Engineer: The target is a DUF4468 domain-containing protein from Acinetobacter, possibly just one domain of it: MKKLVLVVFCALSSLSLQAQEEPLTSTQKEQPTIYELTDSNSTTLLMNRTSKYTHLKVDKKTYYSDDAIEADLKKWWVTCYKKPFDNKKVCSMHSGDLSVFLINGKYSVDVGNDHYPNTKAGLRIDNGSAIYGYEGEIPNPLNVIEKLKKGKTAYTRYQEWPYTYDVDNEIDLSRFSEHFNKMLKQYKEL

The starting design is a 66-residue minibinder: MSDEKKDAKKAEGRLLLADLKSVLRRAIEEGGEDEEEVLKLLRRQAKVIQRRAGMTDEEVEAVLRQ

The predicted pose of the binder on its target:
Amino acid sequence: MKKLVLVVFCALSSLSLQAQEEPLTSTQKEQPTIYELTDSNSTTLLMNRTSKYTHLKVDKKTYYSDDAIEADLKKWWVTCYKKPFDNKKVCSMHSGDLSVFLINGKYSVDVGNDHYPNTKAGLRIDNGSAIYGYEGEIPNPLNVIEKLKKGKTAYTRYQEWPYTYDVDNEIDLSRFSEHFNKMLKQYKEL
Amino acid sequence: MSDEKKDAKKAEGRLLLADLKSVLRRAIEEGGEDEEEVLKLLRRQAKVIQRRAGMTDEEVEAVLRQ
Repeated sequence: MKKLVLVVFCALSSLSLQAQEEPLTSTQKEQPTIYELTDSNSTTLLMNRTSKYTHLKVDKKTYYSDDAIEADLKKWWVTCYKKPFDNKKVCSMHSGDLSVFLINGKYSVDVGNDHYPNTKAGLRIDNGSAIYGYEGEIPNPLNVIEKLKKGKTAYTRYQEWPYTYDVDNEIDLSRFSEHFNKMLKQYKEL
Repeated sequence: MSDEKKDAKKAEGRLLLADLKSVLRRAIEEGGEDEEEVLKLLRRQAKVIQRRAGMTDEEVEAVLRQ
């Protein structure tokens, strides 16, 4: 039974693995003051300078196959924090390539990231018409959020730089409203 | 995408990477899984998280090195 040395990973693949439950506190960017992560097992992480965290409800077998991480990333995840310098409140919730943000009182809906320049990403809810947004920013976010609350499935499409082909995703909306309400609650408590 | 949205996605990515490390470490130590196979899985799964979060290779390495 081997334990450690996860530093060896970094040498071979440019990836470093540390063996323990670790908060995300040491990056080159400012750290969030308050942070919450919700997964399918309702695990909550609260990140600040003084706290330690555990991701206890993740099924350890979820990560043993190629399909497992993609399936896990298709669940809704809520992340909230307050920026230390200006107290701006930032919440987001994500599933696959679909994101909903609430930042300093403003809602937005985005599809994808790292877009091929000057392209539009698409969002379709159930059998509805596709809604397009310049480099992923979907217009009329409040109206779109109401549609997401009532929908069963969202379909996303965008071009990820440097490629010209479409990246398509299918998003289950069955728990969208639940997570959106959690995001709103957390935002108010920041 | 604005910097604030990018930072929000990267914050999620850092948590997911830390969680992935923890789960895969337990798979080796408690589950008896083959370390070489777990490393291959870690590389592939970290790449999926990296793409979703819009993180650079350097940002991923910084999280995994901790």

How does it sit?

Analyst: Its first helix lies across the target's strands, with binder Lys5, Ala8 and Lys9 against target Phe101. Binder Glu4 forms salt bridges with target Lys83 and Lys88, and binder Lys5 with target Asp110 and Glu137. The second helix rests against target Tyr63 and Tyr64 in a loop, and Ile69 and Leu73 in a helix. All structures and binding changes here are computed predictions, not experimental observations.

Engineer: The first trial puts methionine in place of Ile49, in the binder's second helix. What happens?

Analyst: Predicted binding is reduced. Isoleucine rests against target Ile69, whereas methionine finds no lasting partner. The binder shifts, and its Arg44 loses a salt bridge to target Asp66. A compact, branched side chain probably fits better than a flexible one.

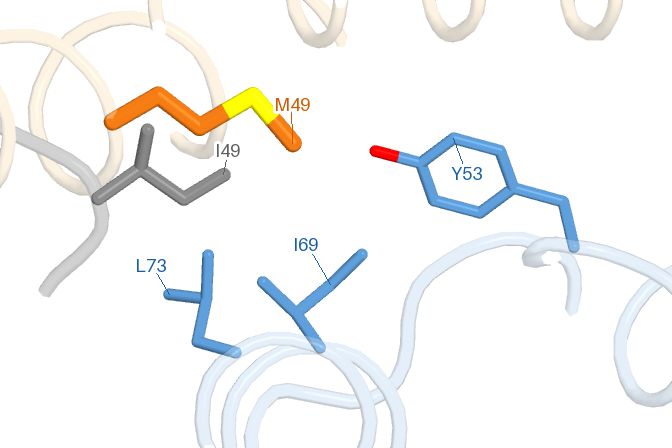
Methionine (new, orange) in place of Ile49 (old, gray), with target Tyr53, Ile69 and Leu73 in blue. Throughout, dashed lines are the polar contacts of just the one model drawn; some don't hold up in repeat predictions, and the text doesn't count them.

Engineer: What about asparagine in place of Asp7, in the first helix?

Analyst: That is predicted to destabilize the complex. Both residues only graze target Tyr81, so local contacts don't explain it. Farther away, binder Leu41 leaves target Tyr63.

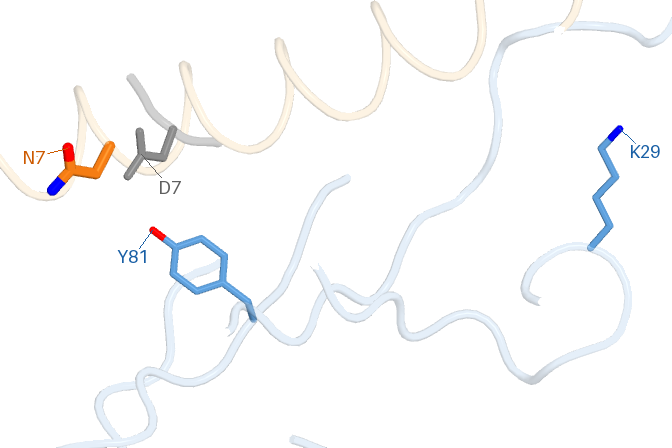
Asparagine in place of Asp7, with target Lys29 and Tyr81.

Engineer: And threonine in place of Gln66, at the binder's C-terminus?

Analyst: Predicted binding is essentially unchanged. Glutamine has no regular partner and threonine merely brushes target Val8, so this end seems to contribute little. Gln66 stays.

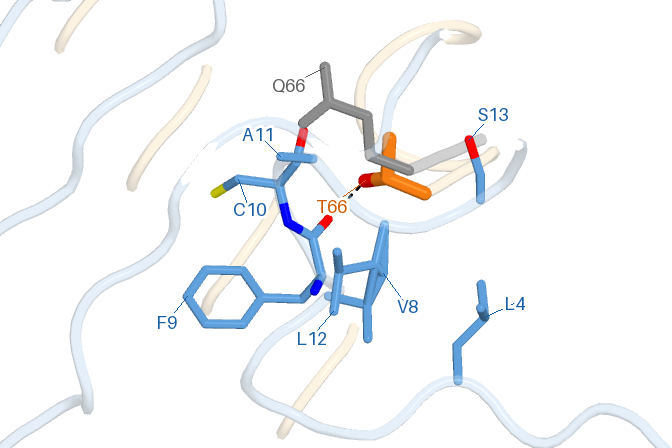
Threonine in place of Gln66 near target Val8 and Phe9, with the old binder overlaid on the new pose.

Engineer: How about asparagine in place of Lys9 with glutamine in place of Asp19, both in the first helix?

Analyst: Predicted binding is sharply reduced. Lys9 lies against target His94 and Phe101 and hydrogen-bonds to Asn113; the shorter asparagine hardly reaches them. Position 19 makes only glancing contacts before and after. Lost packing at position 9 is a plausible cause, though the mutations aren't separated.

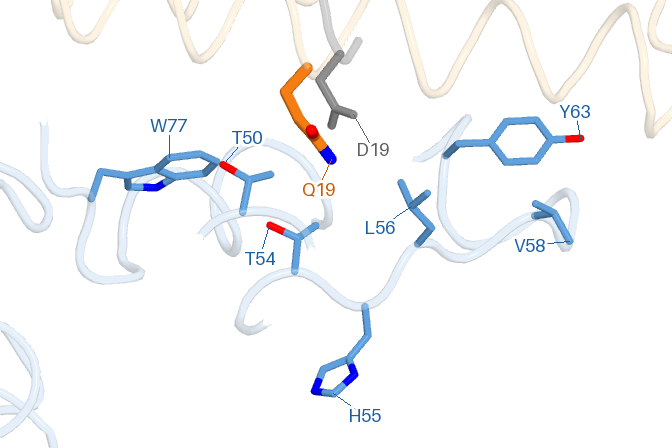
Glutamine in place of Asp19, with target Thr54, His55 and Trp77.

Engineer: What does methionine in place of Leu15, in the same helix, do?

Analyst: It is predicted to destabilize the complex. Leucine sits against target Leu37 and Leu45, while methionine meets target Trp77 instead and the binder moves. Although both are hydrophobic, the new contact apparently doesn't repay the loss.

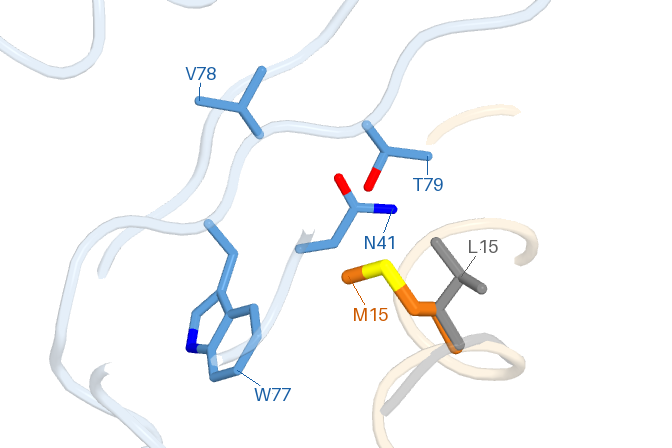
Methionine in place of Leu15 near target Trp77 and Thr79, with the old binder overlaid on the new pose.

Engineer: And alanine in place of Asp19, alone?

Analyst: Predicted binding stays about level. A faint contact with target His55 gives way to packing against target Tyr35. The charge seems dispensable here, but the starting design remains the best design so far.

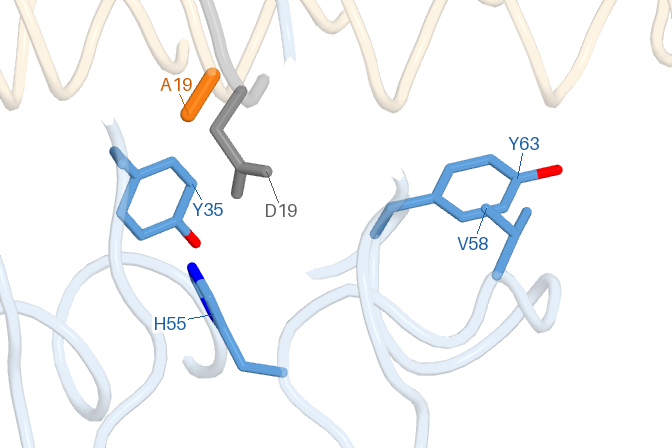
Alanine in place of Asp19, with target Tyr35 and His55.

Engineer: Next come histidine in place of Val23 and glutamine in place of Arg25, late in the first helix. What is the result?

Analyst: Together they are predicted to stabilize the complex, and both carry forward. Position 23 gives up packing against target Tyr63 and only skims target Val58. Position 25 loses a positive charge and trades a marginal contact with target Leu6 for one with Leu4. These contacts don't explain the gain, and neither mutation can be credited alone.

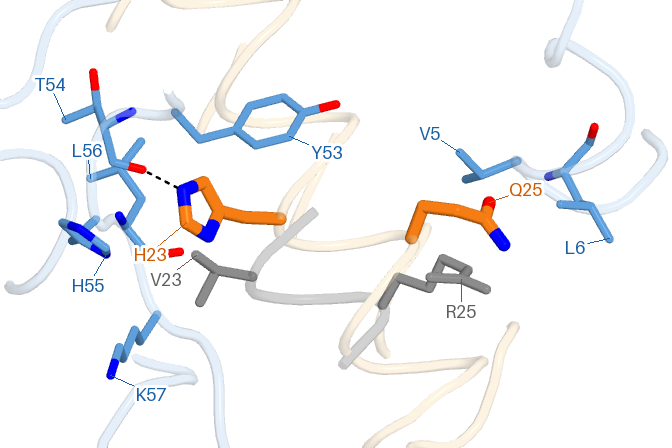
Histidine in place of Val23 and glutamine in place of Arg25, with target Leu6, Tyr53 and Leu56.

Engineer: On that design, what about phenylalanine in place of Glu35, in the second helix, and asparagine in place of Glu61, in the third?

Analyst: The pair is predicted to destabilize the complex greatly. Glu35 rests against target Leu4, but phenylalanine holds no contact, and position 61 has no steady partner either way. Binder Arg52 also loses its hydrogen bond to the backbone of target Leu73. Removing two negative charges may matter, but the contacts leave the size of the loss unexplained.

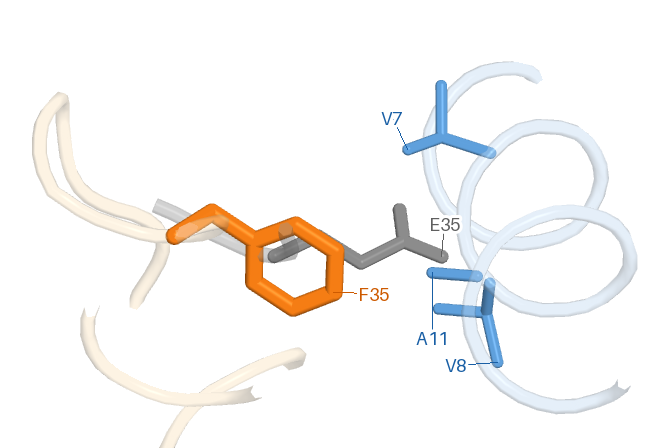
Phenylalanine in place of Glu35 near target Val7, Val8 and Ala11, with the old binder overlaid on the new pose.

Engineer: What about phenylalanine in place of Glu12, in the first helix?

Analyst: Predicted binding is improved, making this the best design so far. Glutamate lies against target His94 alone; phenylalanine keeps that contact and adds target Leu73 and Trp77. A nonpolar ring probably suits this largely hydrophobic, aromatic patch better than a carboxylate. Binder Leu16 and Asp19 also pick up target Tyr53 as the pose adjusts.

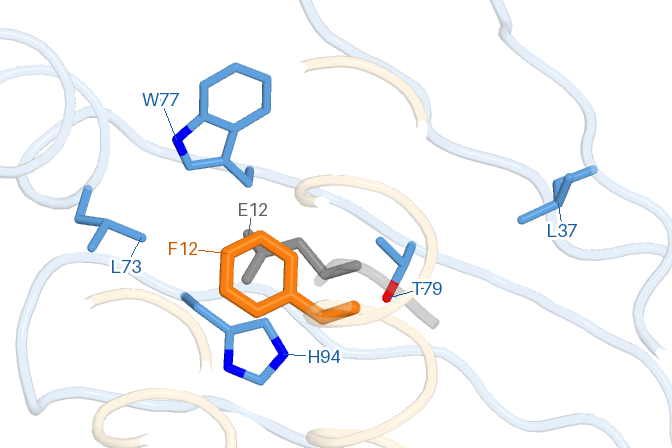
Phenylalanine in place of Glu12, with target Leu73, Trp77 and His94.

Engineer: And methionine in place of Lys9?

Analyst: There is little change in predicted binding, so lysine stays. Methionine keeps target Phe101 but loses His94 and the hydrogen bonds to target Asn113 and the Gly112 backbone. Binder Arg52 gains hydrogen bonds to target Gly96 and Asn113, which may compensate. Compared with the earlier asparagine, a longer side chain seems to preserve useful packing.

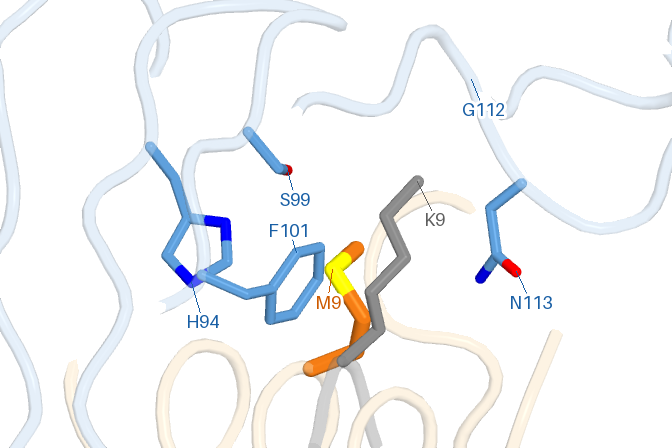
Methionine in place of Lys9, with target His94, Phe101, Gly112 and Asn113.

Engineer: How do tyrosine in place of Arg14, in the first helix, and aspartate in place of Arg51, in the second, fare?

Analyst: Predicted binding is greatly reduced. Tyrosine reaches target Phe9, where Arg14 has no steady partner. However, Arg51's salt bridge to target Glu160 and backbone hydrogen bond to target Asn113 disappear. Putting a negative charge near that glutamate is the likelier problem, though this trial doesn't isolate it.

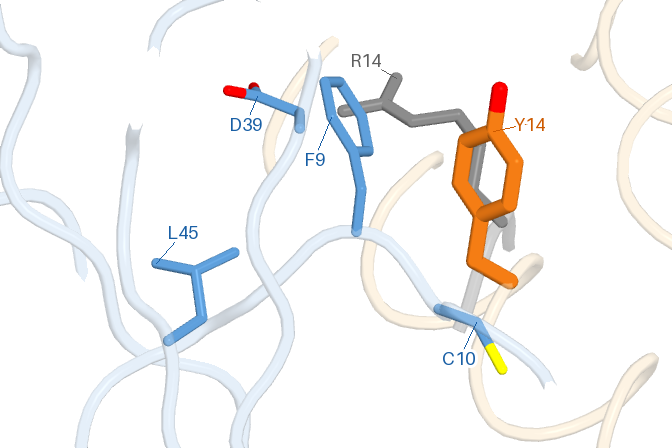
Tyrosine in place of Arg14, with target Phe9, Asp39 and Leu45.

Engineer: What about serine in place of Gly31, ending the first helix, with isoleucine in place of Gln45, in the second?

Analyst: This combination is predicted to destabilize the complex. Position 31 stays clear of the target, and isoleucine meets target Ile69 as glutamine does. Binder Leu16 and Asp19, though, lose target Tyr53. The cost may be indirect, through the altered pose, and either mutation could cause it.

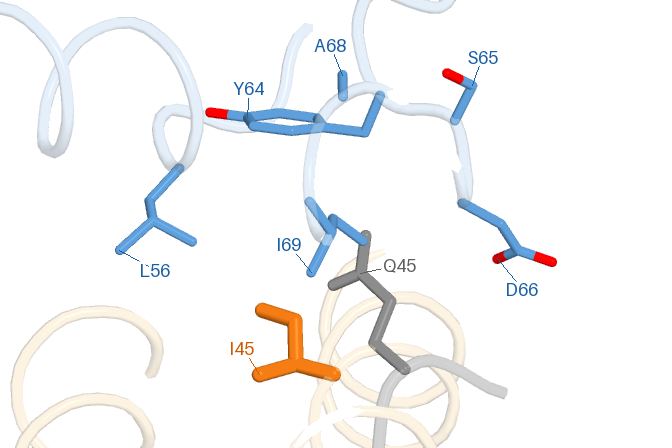
Isoleucine in place of Gln45, with target Ser65, Asp66 and Ile69.

Engineer: And tyrosine in place of Arg52, in the second helix?

Analyst: That mutation is predicted to stabilize the complex and is kept. Arginine forms salt bridges with target Glu70 and Asp97 and leans on Leu73. Tyrosine fits against all three plus target Gly96, hydrogen-bonds to Glu70, and bonds through its backbone to target Asn113. Binder Arg51 takes over the salt bridge to Asp97. The ring seems to broaden the packing while its neighbor satisfies the charge.

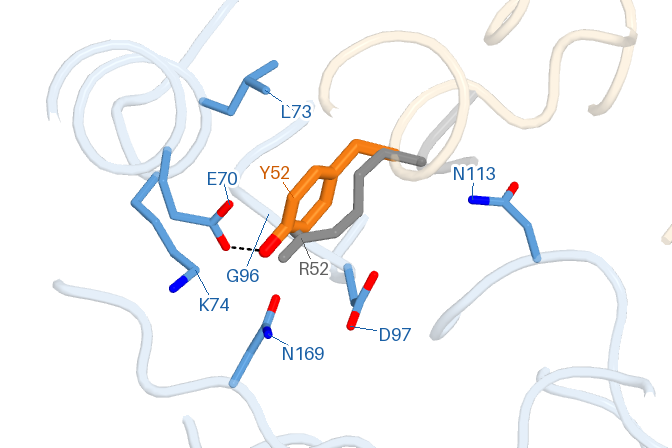
Tyrosine in place of Arg52, with target Glu70, Leu73, Gly96 and Asp97.

Engineer: What follows from asparagine in place of Arg14 and proline in place of Leu16, both in the first helix?

Analyst: A large reduction in predicted binding. In the best design so far, Arg14 has a salt bridge to target Asp39, which asparagine loses. Leu16 nestles against target Tyr53 and Trp77, with a backbone hydrogen bond to Tyr53, whereas proline only brushes target Leu73. Proline lacks an amide hydrogen and may also distort the helix, but each mutation's share is unknown.

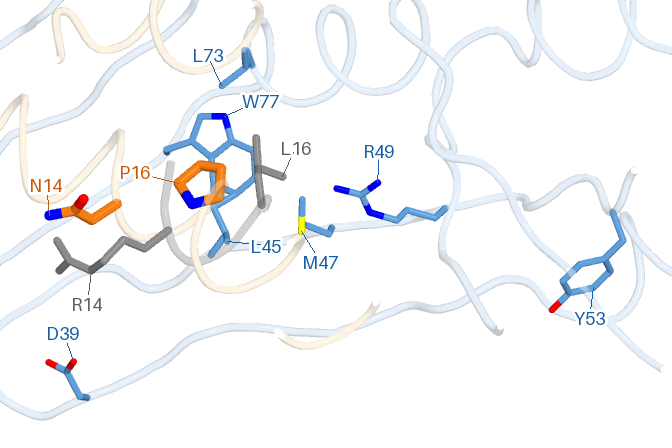
Proline in place of Leu16 and asparagine in place of Arg14, with target Asp39, Tyr53 and Trp77.

Engineer: How about histidine in place of Asp19?

Analyst: Predicted binding is about the same, and the mutation isn't kept. Aspartate by now forms a salt bridge with target Arg49 and touches Tyr53. Histidine has no persistent contact, suggesting those interactions add little overall.

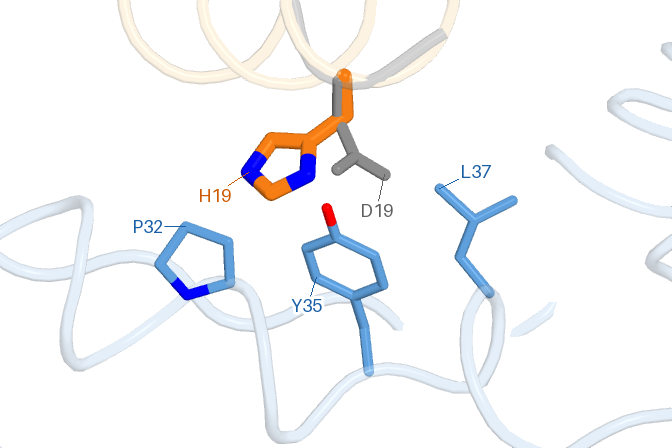
Histidine in place of Asp19 near target Pro32, Tyr35 and Leu37, with the old binder overlaid on the new pose.

Engineer: And methionine in place of Asp19?

Analyst: This too leaves predicted binding practically unchanged, so aspartate stays. Methionine exchanges target Arg49 and Tyr53 for Tyr35. With alanine and histidine also tolerated, the position appears permissive.

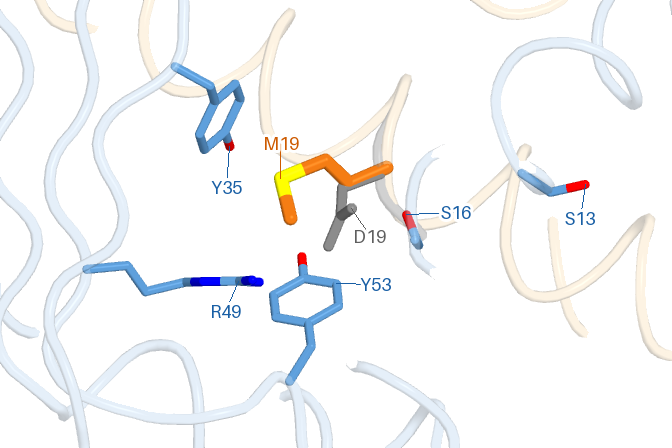
Methionine in place of Asp19, with target Tyr35, Arg49 and Tyr53.

Engineer: What about glutamate in place of Phe12 with alanine in place of His23, both in the first helix?

Analyst: They are predicted to destabilize the complex severely. Glutamate retains target Trp77 and His94 but loses Leu73. Alanine gives up the packing histidine now makes with target Tyr53, and binder Lys9 loses its hydrogen bonds. The earlier single mutation supports a preference for phenylalanine at 12, though alanine may add to the loss.

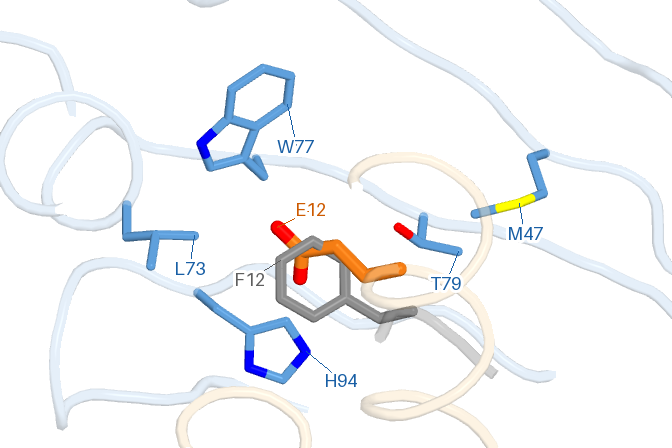
Glutamate in place of Phe12, with target Leu73, Trp77 and His94.

Engineer: Which design comes out best overall?

Analyst: The one carrying Phe12, His23, Gln25 and Tyr52. Its predicted binding is greatly improved over the start, and its interface is modelled with confidence. Its sequence is: MSDEKKDAKKAFGRLLLADLKSHLQRAIEEGGEDEEEVLKLLRRQAKVIQRYAGMTDEEVEAVLRQ

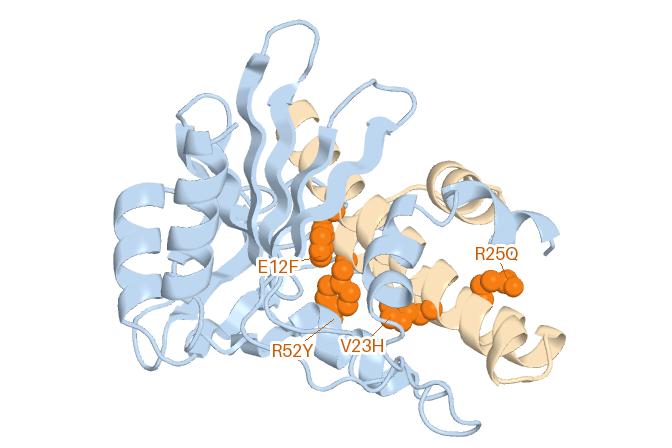
The final complex, with the target pale blue, the binder pale orange and side chains that differ from the start as orange spheres.

Engineer: So what does this target want from a binder?

Analyst: The predictions favor two aromatic rings against target Leu73: binder Phe12, which also reaches target Trp77 and His94, and binder Tyr52, which can hydrogen-bond to target Glu70. Around them, they favor branched hydrophobic residues at binder positions 15 and 49. Less certainly, they support leucine at 16, a long side chain at 9, histidine at 23 together with glutamine at 25, and arginine at 51 facing target Asp97 and Glu160. Binder Glu4 and Lys5 supply salt bridges in both the starting and final designs, though no trial varies them.

Binder positions 19 and 66 look tolerant. The predictions argue against asparagine at 7 and, from paired mutations only, against proline within the first helix, an acid at 51, and replacing both Glu35 and Glu61.